The target is a protein from Nocardia that contains the C-terminal domain of a TetR family transcriptional regulator. Its binding site is mostly helical, with greasy side chains bordered by charged ones and a few loops. The binder is an 86-residue minibinder with three helices.

Target sequence: VLDADTPALEKLRTLLWIVVDAPDADPIGCLVVNSTVELGPRDAEVAAKLRADQRYRLELLTAVIERGQRDGEIGRDKDARTLALFVIATIGGLQVAARGGADRAERAAIATTALDAL

Starting binder: SDEIKRLIDYLEAIRRFLEELLESVEGSGNDRIREEVRRMLELVDDLLEELRDAYENGADDPEDLIIEVIEFAQDYFTAIFFIILA

Every structure and every change in binding described here is computed, not measured. All edits are to the binder, and each variant is made from the running best and compared with it.

## Variant 1

Are Tyr10 to Glu, Gln74 to Ser, Phe77 to Trp and Ile84 to Val tolerated without loss of affinity?

Result: Yes, and predicted affinity even improves. Ser74 gives up contact with target Leu50 and hydrogen-bonds to target Asp53 and Arg57. Trp77 moves from the target's Gln95 to its nonpolar Ile18 and Val19. Glu10 spreads along the target loop around Pro27, despite the like charge of Asp26, while the smaller Val84 loses target Leu2 and Ile18. The new hydrogen bonds may help, but no edit can be credited alone. All four carry forward as the running best.

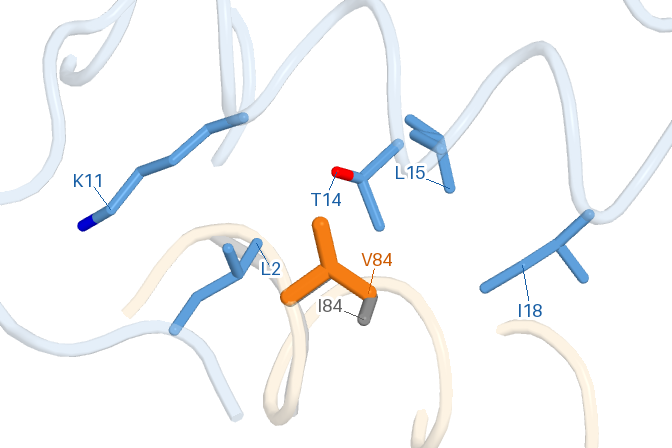
Ile84 to Val near target Leu2, Lys11, Thr14, Leu15 and Ile18, with the old side chain gray, the new one orange and target residues blue. Here and below, any dashes link polar atoms that lie close in one sampled model; the text goes by what most predictions agree on, which may be fewer bonds.

## Variant 2

How does Glu71 to Ala alter the way the binder recognises the target?

Result: Predicted recognition is unchanged. This third-helix position loses target Val46 but still touches Lys49, suggesting that the long acidic side chain adds little. Glu71 stays.

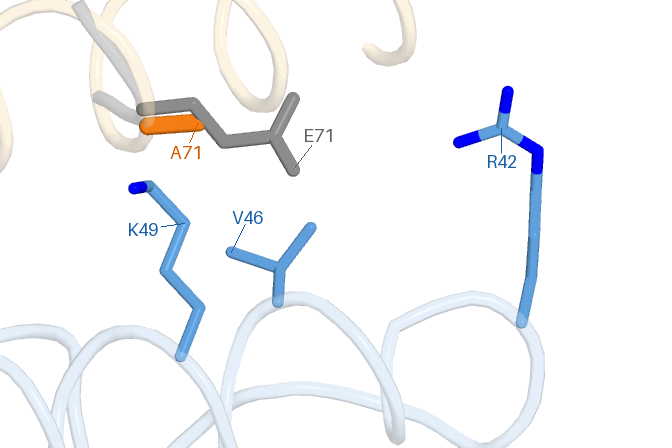
Glu71 to Ala beside target Arg42, Val46 and Lys49.

## Variant 3

Would Leu11 to Phe, Ser24 to Phe, Glu63 to Phe and Val84 to Thr make the binder better?

Result: Probably not; it looks worse in the prediction, and is dropped. Phe24 and Phe63 find target Val1 and Leu39, but position 11 loses its hold on target Ile28. Thr84 trades target Lys11 and Thr14 for Leu2 and brings a hydroxyl beside greasy Leu15. Either change could outweigh the added aromatic contacts.

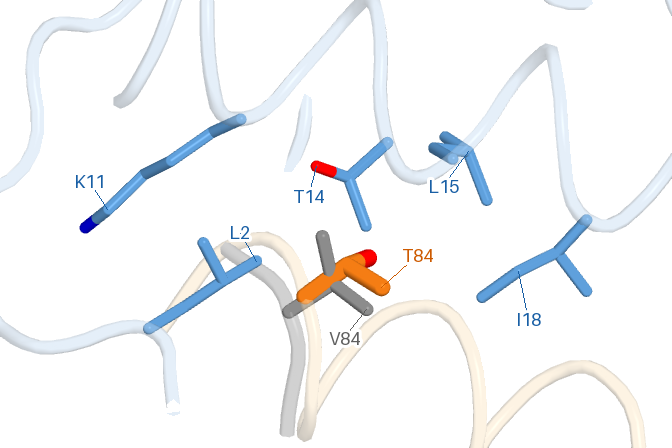
Val84 to Thr among target Leu2, Lys11, Thr14, Leu15 and Ile18.

## Variant 4

Is the Thr78 to Ser variant worth pursuing for binding?

Result: Not for binding, which is predicted to be unchanged. Serine keeps both the contact with target Tyr56 and the hydrogen bond to Arg57, so threonine's methyl group seems dispensable. Thr78 stays.

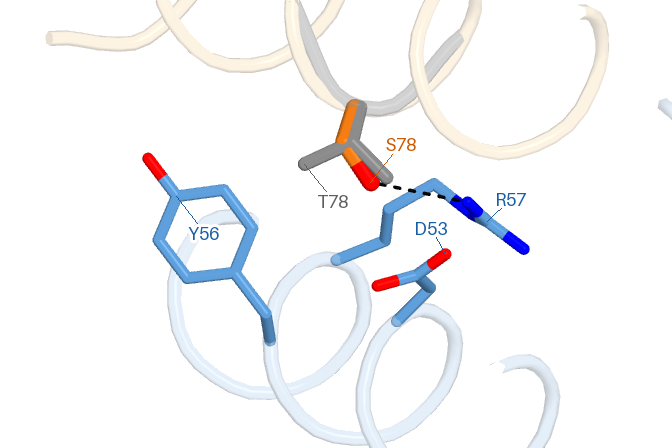
Thr78 to Ser beside target Asp53, Tyr56 and Arg57.

## Variant 5

How is the thermodynamic favourability of binding affected by Ala73 to Thr?

Result: It is computed to be unaffected. The larger side chain reaches target Pro27, but binder Glu10 and Ile14 lose target Ile28, perhaps cancelling the gain. Ala73 stays.

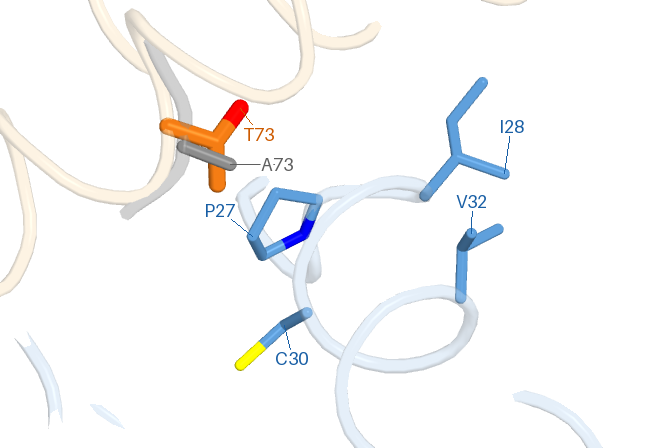
Ala73 to Thr near target Pro27, Ile28, Cys30 and Val32.

## Variant 6

Are Glu63 to Leu, Trp77 to Tyr, Ile80 to Val and Phe81 to Asn tolerated without loss of affinity?

Result: No, predicted affinity falls, and the variant is discarded. Phe81 sits against target Leu15, Arg57, Leu61 and Ile91; the small, polar Asn81 loses Leu61 and Ile91, a plausible cause. Tyr77 leaves target Ile18 and Val19 and hydrogen-bonds to Gln95, while binder Ser74 loses a hydrogen bond to target Arg57. Val80 keeps target Ile18, and Leu63 makes no lasting contact.

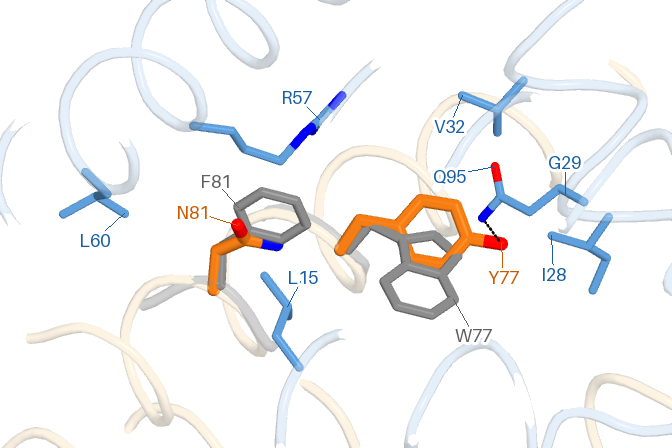
Trp77 to Tyr and Phe81 to Asn with target Leu15, Val32, Arg57, Leu60 and Gln95.

## Variant 7

How do Glu10 to Lys, Phe17 to Trp, Trp77 to Tyr and Thr78 to Tyr alter recognition of the target?

Result: Predicted recognition worsens sharply, and none is kept. The binder cannot be placed reliably, so there are no new contacts to explain the loss. Larger rings might crowd target Ile18, which Phe17 touches, or Tyr56 and Arg57, which Thr78 touches, but that is conjecture.

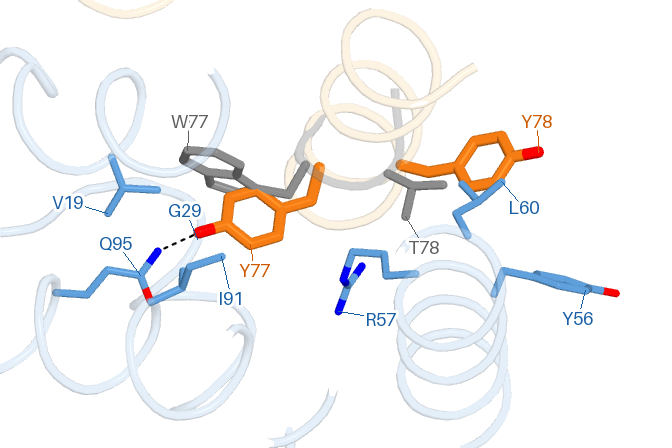
Trp77 to Tyr and Thr78 to Tyr with target Val19, Tyr56, Arg57, Ile91 and Gln95.

## Variant 8

Would Val69 to Thr make the binder better?

Result: Probably not; predicted binding looks unchanged. The two side chains have nearly the same shape and both rest on target Ile28, so a hydroxyl seems acceptable here. Val69 stays.

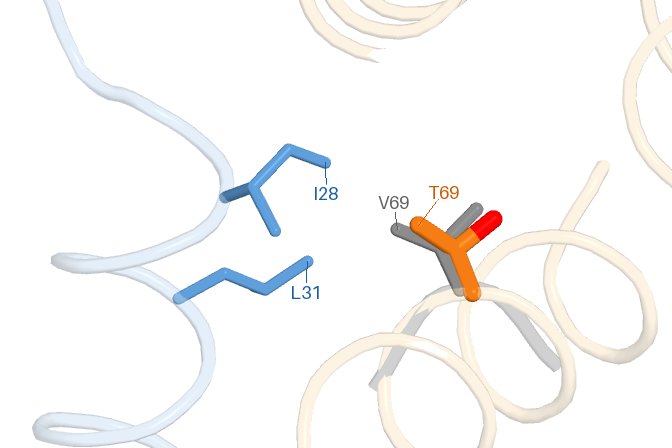
Val69 to Thr beside target Ile28 and Leu31.

## Variant 9

Is the variant with Ala13 to Asp, Glu71 to Asp, Ile80 to Met and Phe81 to Ile worth pursuing for binding?

Result: No, it is predicted to bind much worse. Asp71 gains a salt bridge to target Lys49, Met80 keeps target Ile18, and Asp13 only grazes target Pro23. Ile81, however, exchanges target Leu61 and Ile91 for Leu60, and binder Trp77 and Leu85 also lose nonpolar contacts. Being greasy may not be enough at position 81 without the ring's reach.

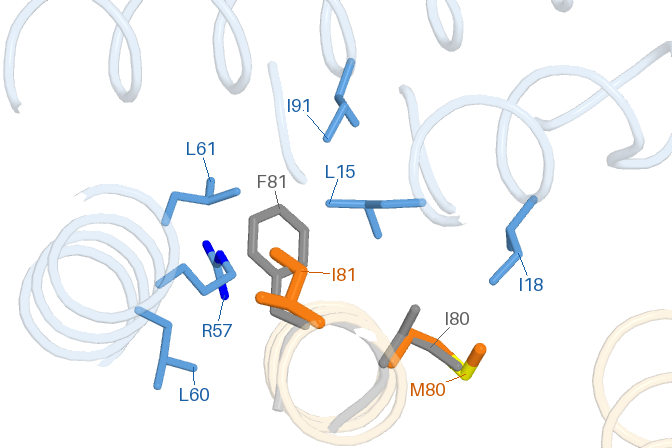
Phe81 to Ile and Ile80 to Met among target Leu15, Ile18, Arg57, Leu60, Leu61 and Ile91.

## Variant 10

How does Ala13 to Asn affect the thermodynamic favourability of binding?

Result: The prediction is level. This first-helix residue now rests against target Pro23 instead of brushing it, apparently too peripheral a gain to matter. Ala13 stays.

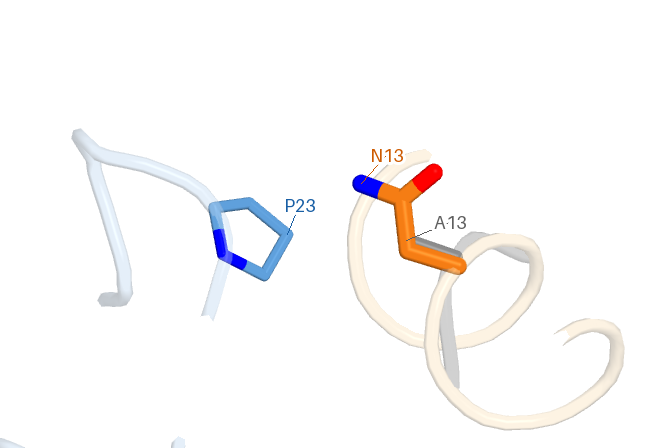
Ala13 to Asn beside target Pro23.

## Variant 11

Is Leu85 to Ala tolerated without loss of affinity?

Result: Yes, with predicted affinity unchanged. Near the end of the third helix, alanine gives up packing against target Lys11, Leu15, Leu61 and Val64. It keeps Leu60 and its backbone hydrogen bond to Lys11, and binder Phe81 gains target Ile88. The contacts don't fully explain why so much lost packing costs so little. Leu85 stays.

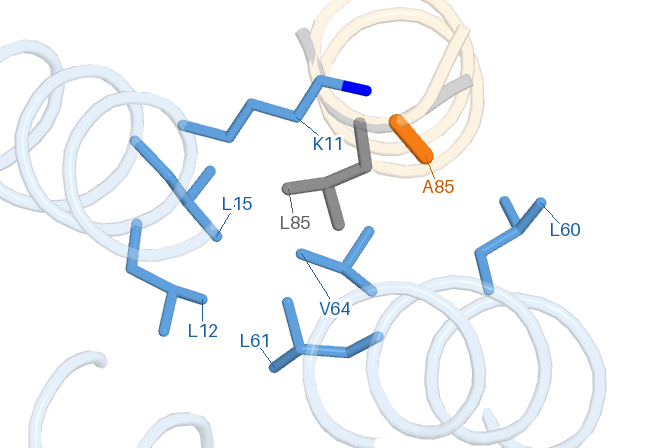
Leu85 to Ala among target Lys11, Leu12, Leu15, Leu60, Leu61 and Val64.

## Variant 12

How does Ile33 to Lys alter the way the binder recognises the target?

Result: Predicted recognition improves. Ile33, on the second helix, has no lasting contact with the target. The long, flexible lysine hydrogen-bonds to the backbone of target Leu2, and binder Ile83 now packs against that leucine too. Together they probably secure the target's N-terminal loop. This becomes the running best.

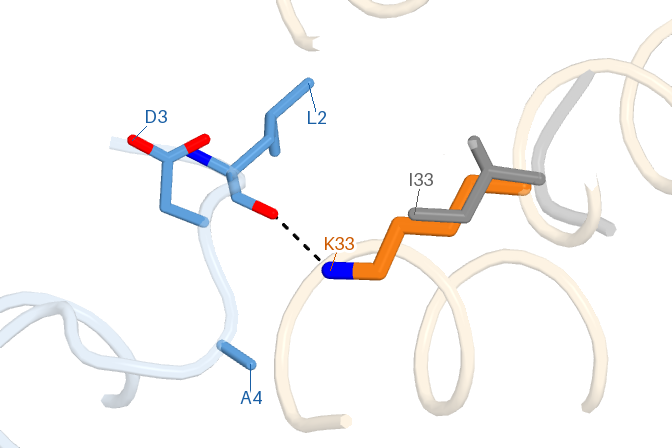
Ile33 to Lys beside target Leu2, Asp3 and Ala4.

## Variant 13

Would Asp75 to Glu make the binder better?

Result: Probably not; the prediction looks much the same. Glutamate keeps the salt bridge to target Lys49 and no longer sits near the like-charged Asp53. Either acid seems to serve, and Asp75 stays.

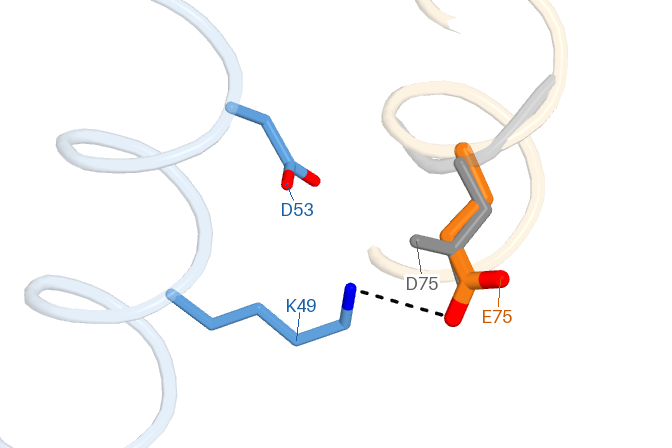
Asp75 to Glu with target Lys49 and Asp53.

## Variant 14

Is the Ala86 to Val variant worth pursuing for binding?

Result: Not for binding, with no change expected. The binder's last residue loses its backbone hydrogen bond to target Lys11 and only skims the nearby surface, while binder Ile83 loses target Leu2. Those contacts appear expendable, but Ala86 stays.

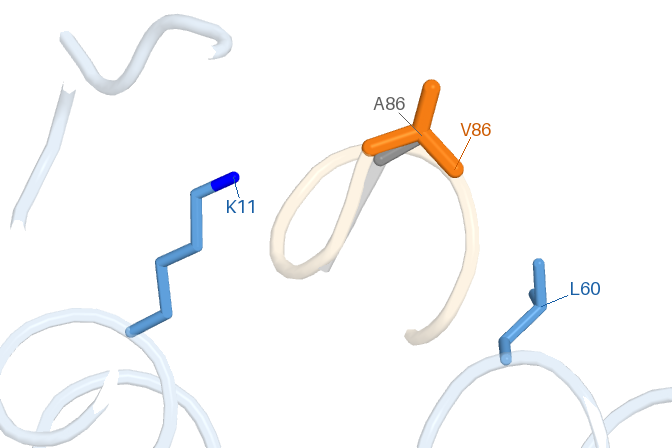
Ala86 to Val near target Lys11 and Leu60.

## Variant 15

How is the thermodynamic favourability of binding affected by Leu7 to Ile, Ile80 to Leu, Phe81 to Ala and Phe82 to Leu?

Result: It is predicted to go down, so the edits are dropped. Ala81 loses target Leu15 and Ile91 and hardly reaches Arg57, probably leaving a gap. Leu80 also loosens against target Ile18 and may share the blame. Positions 7 and 82 make only glancing contacts before and after.

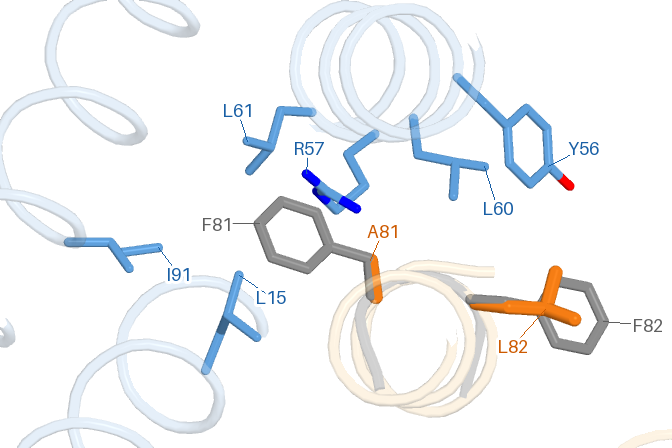
Phe81 to Ala and Phe82 to Leu among target Leu15, Tyr56, Arg57, Leu60, Leu61 and Ile91.

## Variant 16

Is Trp77 to Glu tolerated without loss of affinity?

Result: Yes, predicted affinity holds steady. Packing on target Ile18 and Val19 gives way to a salt bridge with Arg57 and a hydrogen bond to Gln95. With both greasy and polar partners in reach, this position can apparently use either chemistry. Trp77 stays.

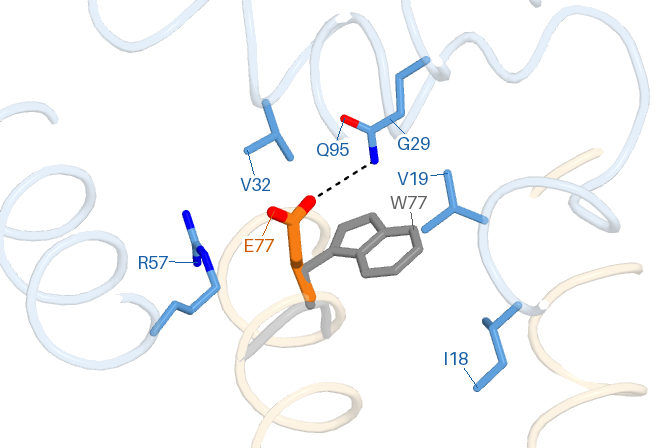
Trp77 to Glu with target Ile18, Val19, Arg57 and Gln95.

## Variant 17

How do Asp9 to Asn, Ala13 to Asn, Glu71 to Ile and Thr78 to Ser alter recognition of the target?

Result: Modelled recognition is unchanged, and the running best stands. Neither asparagine holds a target contact. Ile71 touches target Val46 and Lys49 as glutamate does, and Ser78 again keeps the hydrogen bond to target Arg57.

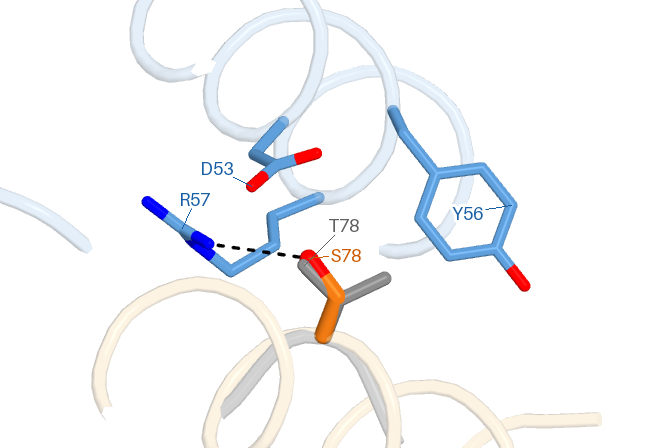
Thr78 to Ser with target Asp53, Tyr56 and Arg57.

## Variant 18

Would Ile70 to Val, Ala73 to Pro, Thr78 to Ile and Phe81 to Trp make the binder better?

Result: Probably not; predicted binding looks far worse. Trp81 adds target Leu61 and Ile88, but Ile78 has no hydroxyl for target Arg57, and binder Ser74 loses its hydrogen bonds to that arginine too. Val70 trades target Ser35 and Leu50 for Val32. Pro73 still touches target Ile28 but may distort the third helix. These causes can't be separated, and no edit is kept.

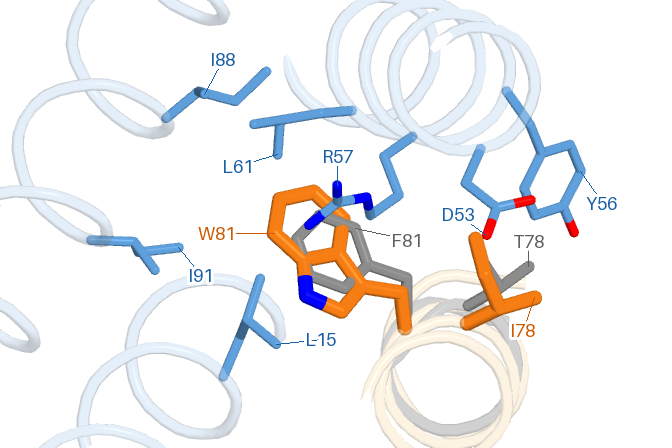
Phe81 to Trp and Thr78 to Ile among target Leu15, Tyr56, Arg57, Leu61, Ile88 and Ile91.

## What the target wants

The best design overall is variant 12, which carries Tyr10 to Glu, Ile33 to Lys, Gln74 to Ser, Phe77 to Trp and Ile84 to Val. It is predicted to bind far better than the start, through a confidently modelled interface.

Final binder: SDEIKRLIDELEAIRRFLEELLESVEGSGNDRKREEVRRMLELVDDLLEELRDAYENGADDPEDLIIEVIEFASDYWTAIFFIVLA

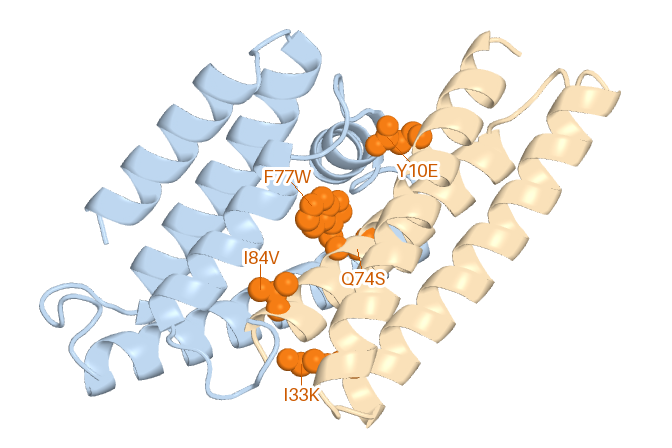
The final complex, with the target pale blue, the binder pale orange and the side chains that differ from the start as orange spheres.

The predictions favour an interface carried by the binder's third helix. Phe81 fits against target Leu15, Arg57 and Ile91, and every variant replacing it fares worse, though always with other edits present. Nearby, nonpolar Ile80 and Val84 cover target Ile18 and Leu15. Small hydroxyl side chains, Ser74 and either Thr or Ser at 78, hydrogen-bond to target Arg57, and either acid at 75 pairs with target Lys49. Position 77 accepts Trp or Glu.

On the other helices, Leu11 and Ile14 cover target Ile28, and Lys33, the only edit predicted to help on its own, reaches the backbone of target Leu2. Positions 13, 69, 71, 85 and 86 tolerate the single edits tried. With the caution that the evidence comes from combined edits, the predictions favour avoiding replacement of Phe81, bulky residues at 78, proline within the third helix and anything that breaks the hydrogen bonds to target Arg57.